Engineer: The target is a cytochrome b5 heme-binding domain-containing protein from land plants: MASIGDISAAQLSRYNGTNDALPILVAIRGKIYDVTSGKSFYGPGGSYAMFSGKDASRALAKMSTKQEDVVADLDGLTDKEIGVLDDWDRKFAAKYPVVGRVTDS

The starting binder is a nanobody: EVQLVESGGGLVQPGGSLTLSCAASGSTGIFDVMAWYRQAPGKKRELVAGIKIRGRELYMDSVKGRFTISRDNAKNSVYLQMNSLRAEDTAVYYCAANKDMPPFVDYWGQGTLVTVSS

In silico complex, binder last:
């Protein structure tokens, strides 16, 4: 079990796939997932590269790839959107290891 | 091999209605998400509406109240009822589905053109 512990959003940003020596990380509801095994999606040029090194919670809730939605803020989301986020979070937990948490609030 | 086949596109006047259909073949089992995306010329493909296996629906803001997504799990099909159509809804509409791979889309259809023009 590898862990990077608790890190800030600023520290998280360096794990965006542009440095092959680092894992690729995505945060969801404060949990940091190591998505390196999904590099075809999250690495540079991948369909979901915009999520890498960032908190994707709002984007997952809305099923959005817009840059402005790749944030942790869930204000104004409906119960349906939160349910969709939780469904994606369960899928991530089934496929990718959790390696830490984001400390920013 | 999974194939998604859209139908129901065409030319319609502003204020009109269309129903898009998408049937999946080539795989057994029920998709977790089925969705409609669209792409207008020169623009990025964007989500229009999505529906989870248990019926939770999502819509982009500009179509809320005008479009309705539904699915028939027995037929592996998804539908988009489009009412009060506007010129800005002109695009190629793509059926999309997700089974196991996070996030959103494992499979894409070929697209069906919707043109809203007076």
């Amino acid at each position: 079990m590898a862990s990077i512990g608790d890190i800030s959003a600023a520290q998280l940003s360096r794990y965006n796939g542009t440095n092959d020596a680092l894992p690729i990380l995505v945060a969801i509801r404060g949990k940091i997932y190591d998505v390196t095994s999904g590099k075809s999606f999250y690495g540079p040029g991948g369909s979901y590269a915009m999520f890498s090194g960032k908190d994707a919670s709002r984007a997952l809730a809305k099923m959005s790839t817009k840059q402005e939605d790749v944030v942790a803020d869930l204000d104004g989301l409906t119960d349906k959107e939160i349910g969709v986020l939780d469904d994606w979070d369960r899928k991530f937990a089934a496929k990718y290891p959790v390696v830490g948490r984001v400390t920013d609030s | 091999e999974v194939q998604l086949v859209e139908s129901g596109g065409g030319l319609v006047q502003p204020g009109g209605s269309l129903t898009l259909s998408c049937a999946a073949s080539g795989s057994t089992g029920i998709f977790d998400v089925m969705a409609w995306y669209r792409q207008a010329p020169g623009k990025k493909r964007e989500l229009v509406a999505g529906i989870k296996i248990r019926g939770r629906e999502l819509y982009m803001d500009s179509v809320k109240g005008r479009f309705t997504i539904s699915r028939d799990n027995a037929k592996n099909s998804v539908y988009l009822q489009m009412n009060s159509l506007r010129a800005e809804d002109t695009a190629v509409y793509y059926c999309a589905a997700n089974k196991d791979m996070p996030p959103f889309v494992d499979y894409w259809g070929q697209g069906t053109l919707v043109t809203v023009s007076s």

How does it sit?

Analyst: Numbering each chain sequentially, without an antibody scheme, the binder's CDR3 loop lays P102, P103 and F104 against a hydrophobic patch that includes target Y48, W88 and F92. In CDR2, K52 and R56 form salt bridges with target D87, while D32 in CDR1 pairs with target K91. All structures and binding effects here are computed, and none has been tested experimentally.

Engineer: Do the binder mutations L58N and F104M gain affinity?

Analyst: No, predicted affinity falls. L58 lay against target M63, E81 and V84, and F104 against Y48, F51, L60, M63 and W88. The variant has no reliable pose, so lost hydrophobic packing is only a plausible cause.

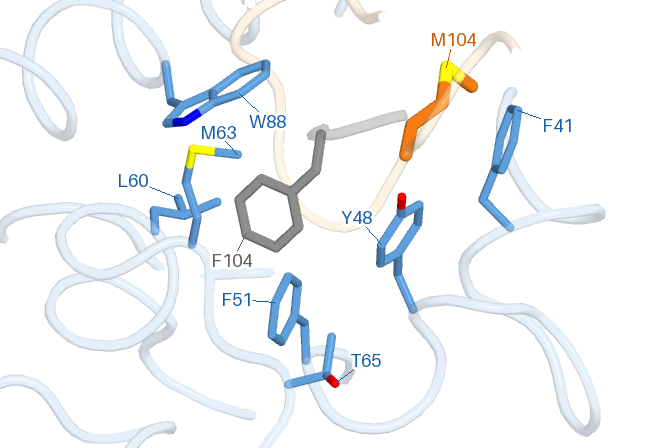
F104M overlaid on the earlier pose near target Y48 and W88, with the old side chain gray, the new orange and the target blue. Each close-up shows one of several predicted models, with close polar atoms joined by dashes; only those that persist from model to model count as bonds in the text.

Engineer: Are R56N and M101A likely to reinforce the interaction?

Analyst: Yes, likely reinforced, and this becomes the parent sequence. N56 still touches target G83 but gives up K80 and the D87 salt bridge. A101 leaves target F41, and binder F104 gains target S64. These mostly lost contacts don't explain the improvement.

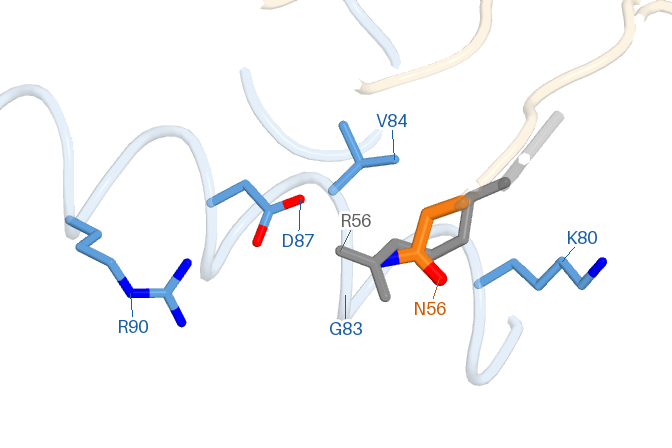
R56N beside target K80, G83 and D87.

Engineer: How do K99W and P103F affect the favorability of binding?

Analyst: It drops sharply in the prediction, leaving no dependable pose. K99's backbone bonded to target K91, and P103 nestled against target L60, W88 and F92. Two bulky rings may overcrowd the loop.

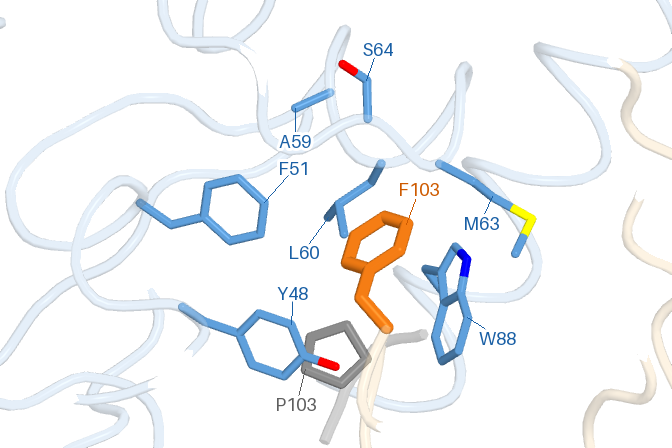
P103F among target Y48, L60 and W88.

Engineer: R54G with A101T: good or bad for binding?

Analyst: Bad; modeled binding drops. T101 reaches target F41 and hydrogen-bonds to K95, but glycine removes R54's salt bridge with target D87. That loss may outweigh the gain.

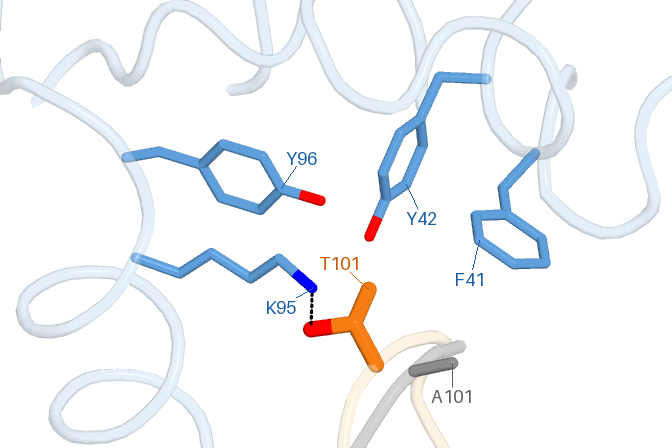
A101T near target F41 and K95.

Engineer: Do K52T and P103A weaken or strengthen the grip?

Analyst: They greatly strengthen the predicted grip, and both join the parent sequence. T52 keeps its packing against target V84 and D87, and both T52 and N56 now hydrogen-bond to D87. Position 103 moves from target L60, W88 and F92 to F41 and Y48. Binder K64 gains a salt bridge with target E81, while binder E57 loses one with target K80. Smaller side chains may let both loops settle better, though neither mutation is isolated.

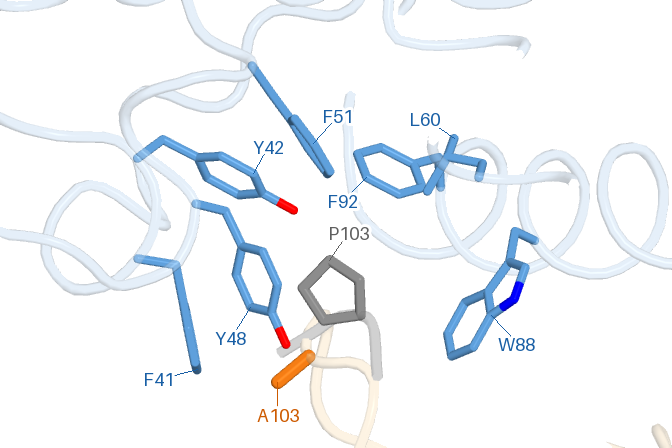
P103A among target F41, Y48 and W88.

Engineer: Is V33P with F104V a gain in affinity?

Analyst: No, computed affinity falls steeply. P33 retains target M63 and W88, but V104 holds only target Y48, losing F51, L60, M63, S64 and W88. Valine seems too short to fill that pocket. Binder D32 also loses its salt bridge with target K91.

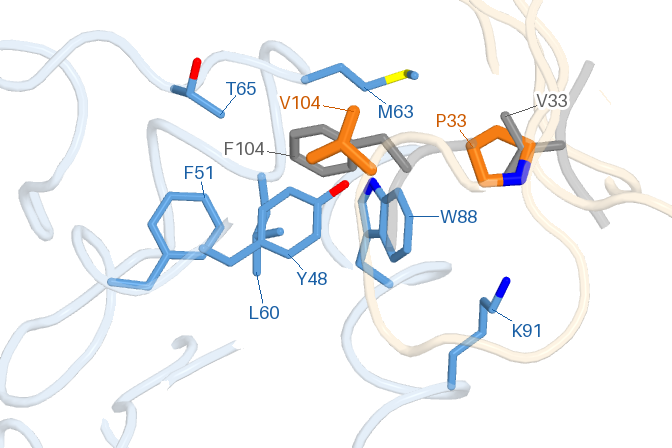
F104V and V33P near target Y48, M63 and W88.

Engineer: Should L58T and P102V reinforce the interaction?

Analyst: Yes, it is expected to be reinforced, and both carry forward. T58 trades contact with target V84 for a hydrogen bond to E81. V102 keeps the backbone bond to target Y42, leaves F41 and adds K91 and F92. Binder D61 also pairs with target K62. A hydroxyl plausibly suits the charged edge, and valine the aromatic patch.

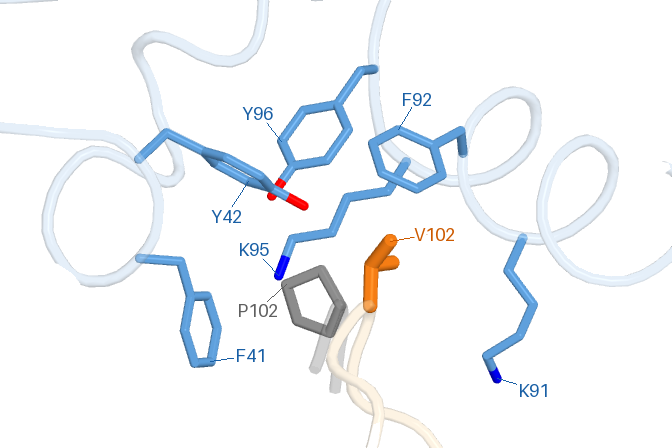
P102V beside target Y42, F92 and Y96.

Engineer: What happens to binding favorability with R54G and N56S?

Analyst: It is predicted to go down. G54 has no lasting contact, and S56 rests on target K80, G83 and V84. Target D87 loses its salt bridge from 54 and hydrogen bonds from 52 and 56, probably leaving its charge poorly satisfied.

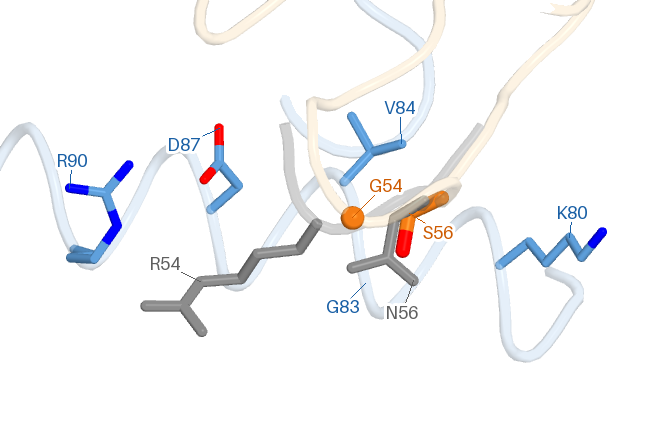
N56S and R54G near target G83, D87 and R90.

Engineer: N56V plus E57N: good idea or bad?

Analyst: Bad; predicted binding drops a long way. Valine packs against target K80, E81 and V84, but its side chain cannot hydrogen-bond to D87, and binder T52 loses that bond too. N57 lets go of target K80. Extra packing apparently cannot replace these contacts.

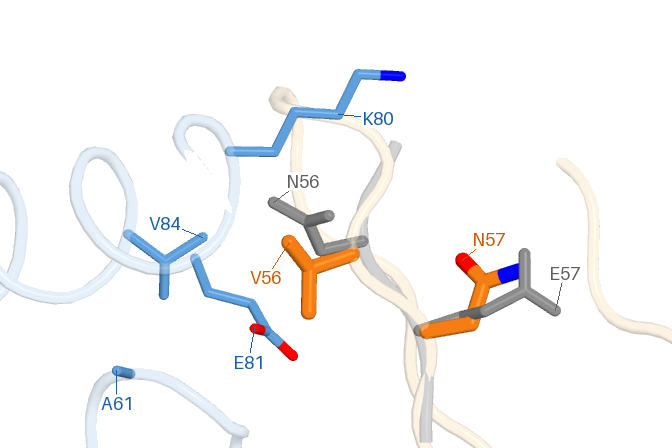
N56V and E57N near target K80 and V84, with the old binder overlaid on the new pose.

Engineer: Would G50L and T52A loosen or tighten the hold?

Analyst: Loosen it greatly, by prediction, with no trustworthy pose. G50 only grazed target M63, and leucine may not fit there. Alanine lacks the hydroxyl that T52 offered target D87.

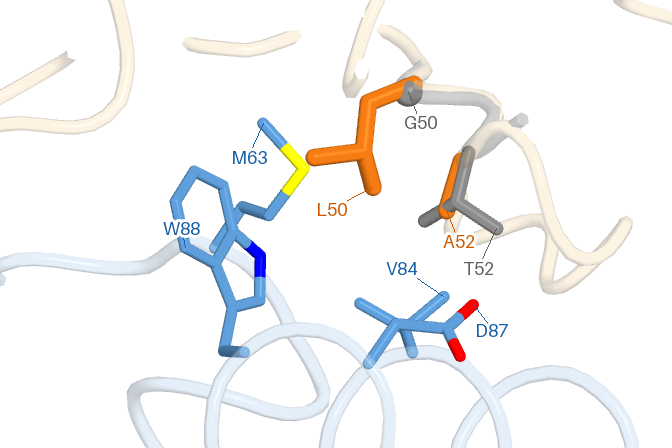
T52A and G50L overlaid on the earlier pose near target M63 and D87.

Engineer: Do N56E and V102E raise affinity?

Analyst: No, modeled affinity is much lower, and the pose is uncertain. Judging from the parent sequence, one new negative charge could repel target D87, while the other could be partly buried against target F92 and Y96.

Engineer: That pairs substitutions from two separate trials. Taking the first as it stands, do N56E and E57L raise affinity?

Analyst: No, modeled affinity is much lower; this outcome belongs to N56E with E57L, and there is none for N56E with V102E. The pose is uncertain, but glutamate could repel target D87, and leucine removes an acid beside target K80.

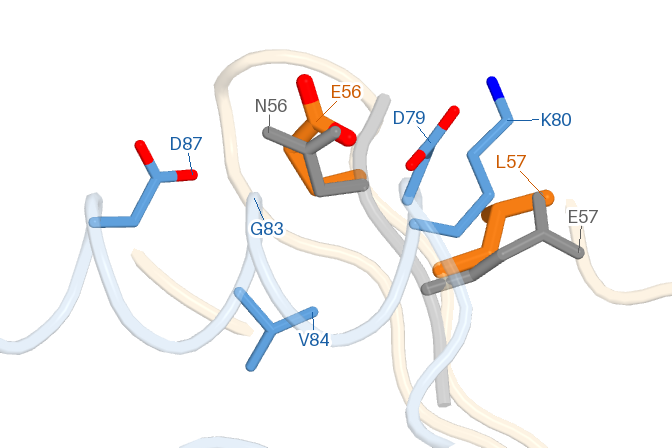
N56E and E57L near target K80 and D87.

Engineer: Is the interaction likely to be reinforced by N56I and V102E?

Analyst: No, likely severely undermined, with no convincing pose. Isoleucine lacks the amide that bonded to target D87, and glutamate puts a charge where V102 lay against target F92 and Y96. Either could be costly.

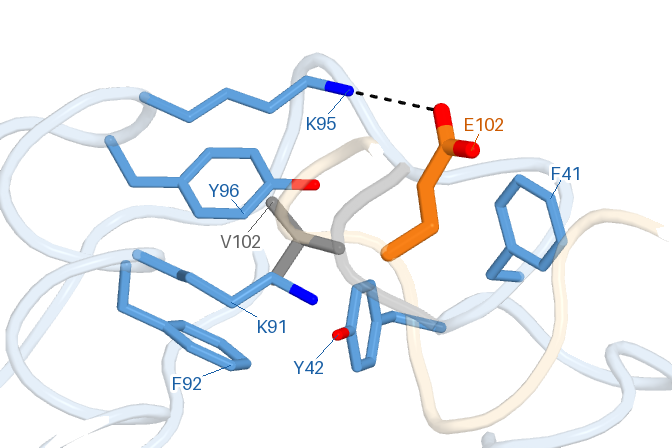
V102E among target F92, K95 and Y96.

Engineer: How does favorability respond to V33R and A101W?

Analyst: It goes far down in the prediction. R33 still meets target M63 and W88, and W101 merely brushes target K95. Binder N98 loses target W88, and K99 its backbone bond to target K91. Arginine's charge may be unwelcome on that nonpolar surface.

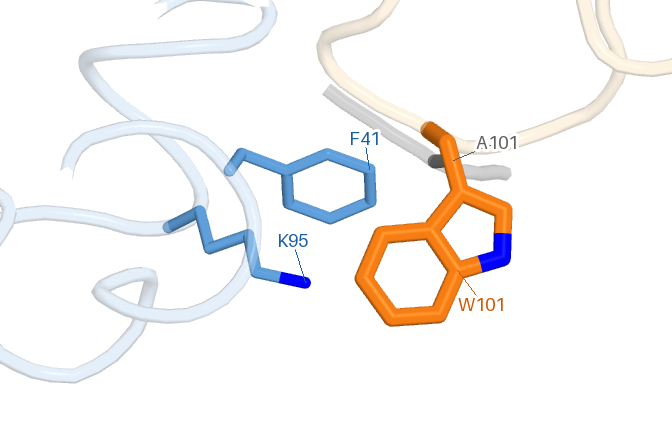
A101W near target F41 and K95.

Engineer: V33I and R54S: good or bad?

Analyst: Bad; expected binding drops. I33 keeps target M63 and W88. S54 hydrogen-bonds to target D87 but gives up the salt bridge and the packing on D87 and R90. Each trial replacing R54 fares worse, suggesting it matters, although it never changes alone.

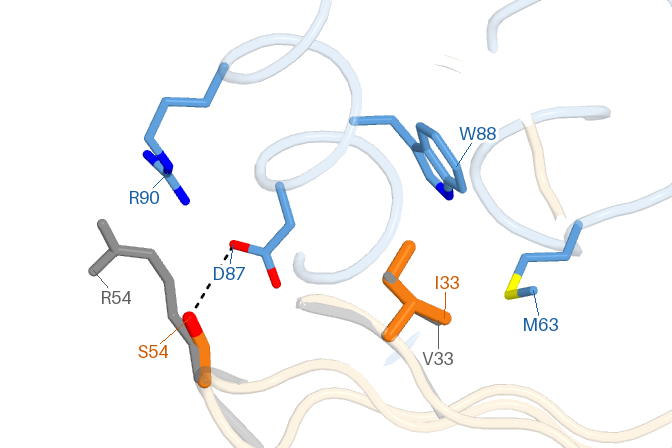
R54S and V33I near target M63, D87 and W88.

Engineer: Is the grip weaker or stronger with N56Y and T58W?

Analyst: Much weaker, as modeled, and the binder cannot be placed reliably. Large rings replace two compact side chains that hydrogen-bonded to target D87 and E81, so crowding and lost bonds are both possible.

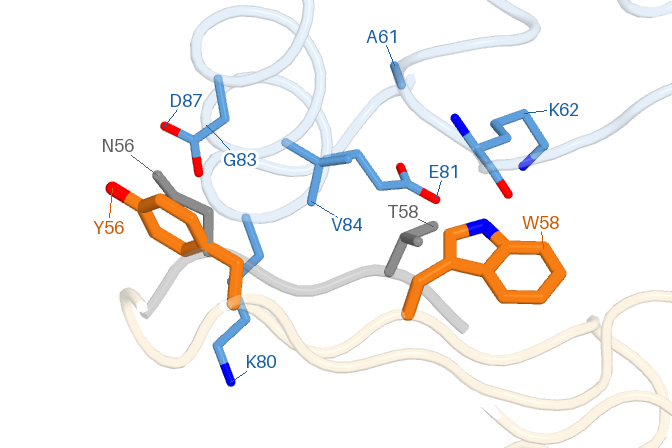
T58W and N56Y near target K62, E81 and D87.

Engineer: Do D100Q and A103V improve affinity?

Analyst: No, predicted affinity is about unchanged, so the parent sequence stays. Q100 adds a backbone bond to target K91, V103 keeps target F41 and Y48, and binder N98 loses target W88. These small changes may cancel.

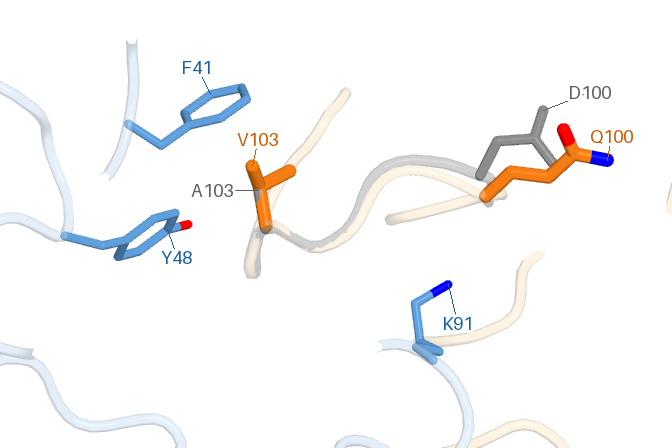
A103V and D100Q near target F41, Y48 and K91.

Engineer: Which design ranks best overall?

Analyst: The one carrying K52T, R56N, L58T, M101A, P102V and P103A, predicted to bind far better than the start: EVQLVESGGGLVQPGGSLTLSCAASGSTGIFDVMAWYRQAPGKKRELVAGITIRGNETYMDSVKGRFTISRDNAKNSVYLQMNSLRAEDTAVYYCAANKDAVAFVDYWGQGTLVTVSS

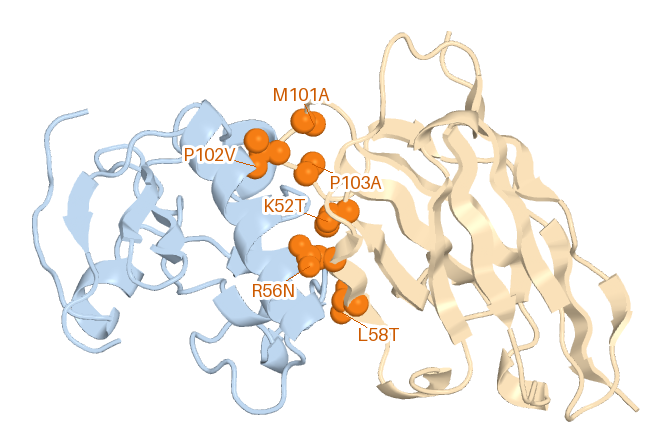
The final complex, with the target pale blue, the binder pale orange and side chains that differ from the start as orange spheres.

Engineer: What does this target want from a binder?

Analyst: The mutations come in pairs, so individual preferences are inferred. Facing target D87 and E81, the predictions favor compact hydrogen-bond donors, T52, N56 and T58, backed by the positive charge of R54. On the hydrophobic patch they favor the full ring of F104 against target Y48, F51, L60 and W88, valine at binder 33 and 102, and alanine or valine at 103. Binder D32, N98 and K99 hold target K91.

They disfavor acidic or hydrophobic side chains at binder 56, charges at 33 or 102, bulk at 50, 58 or 103, and replacing R54 or F104.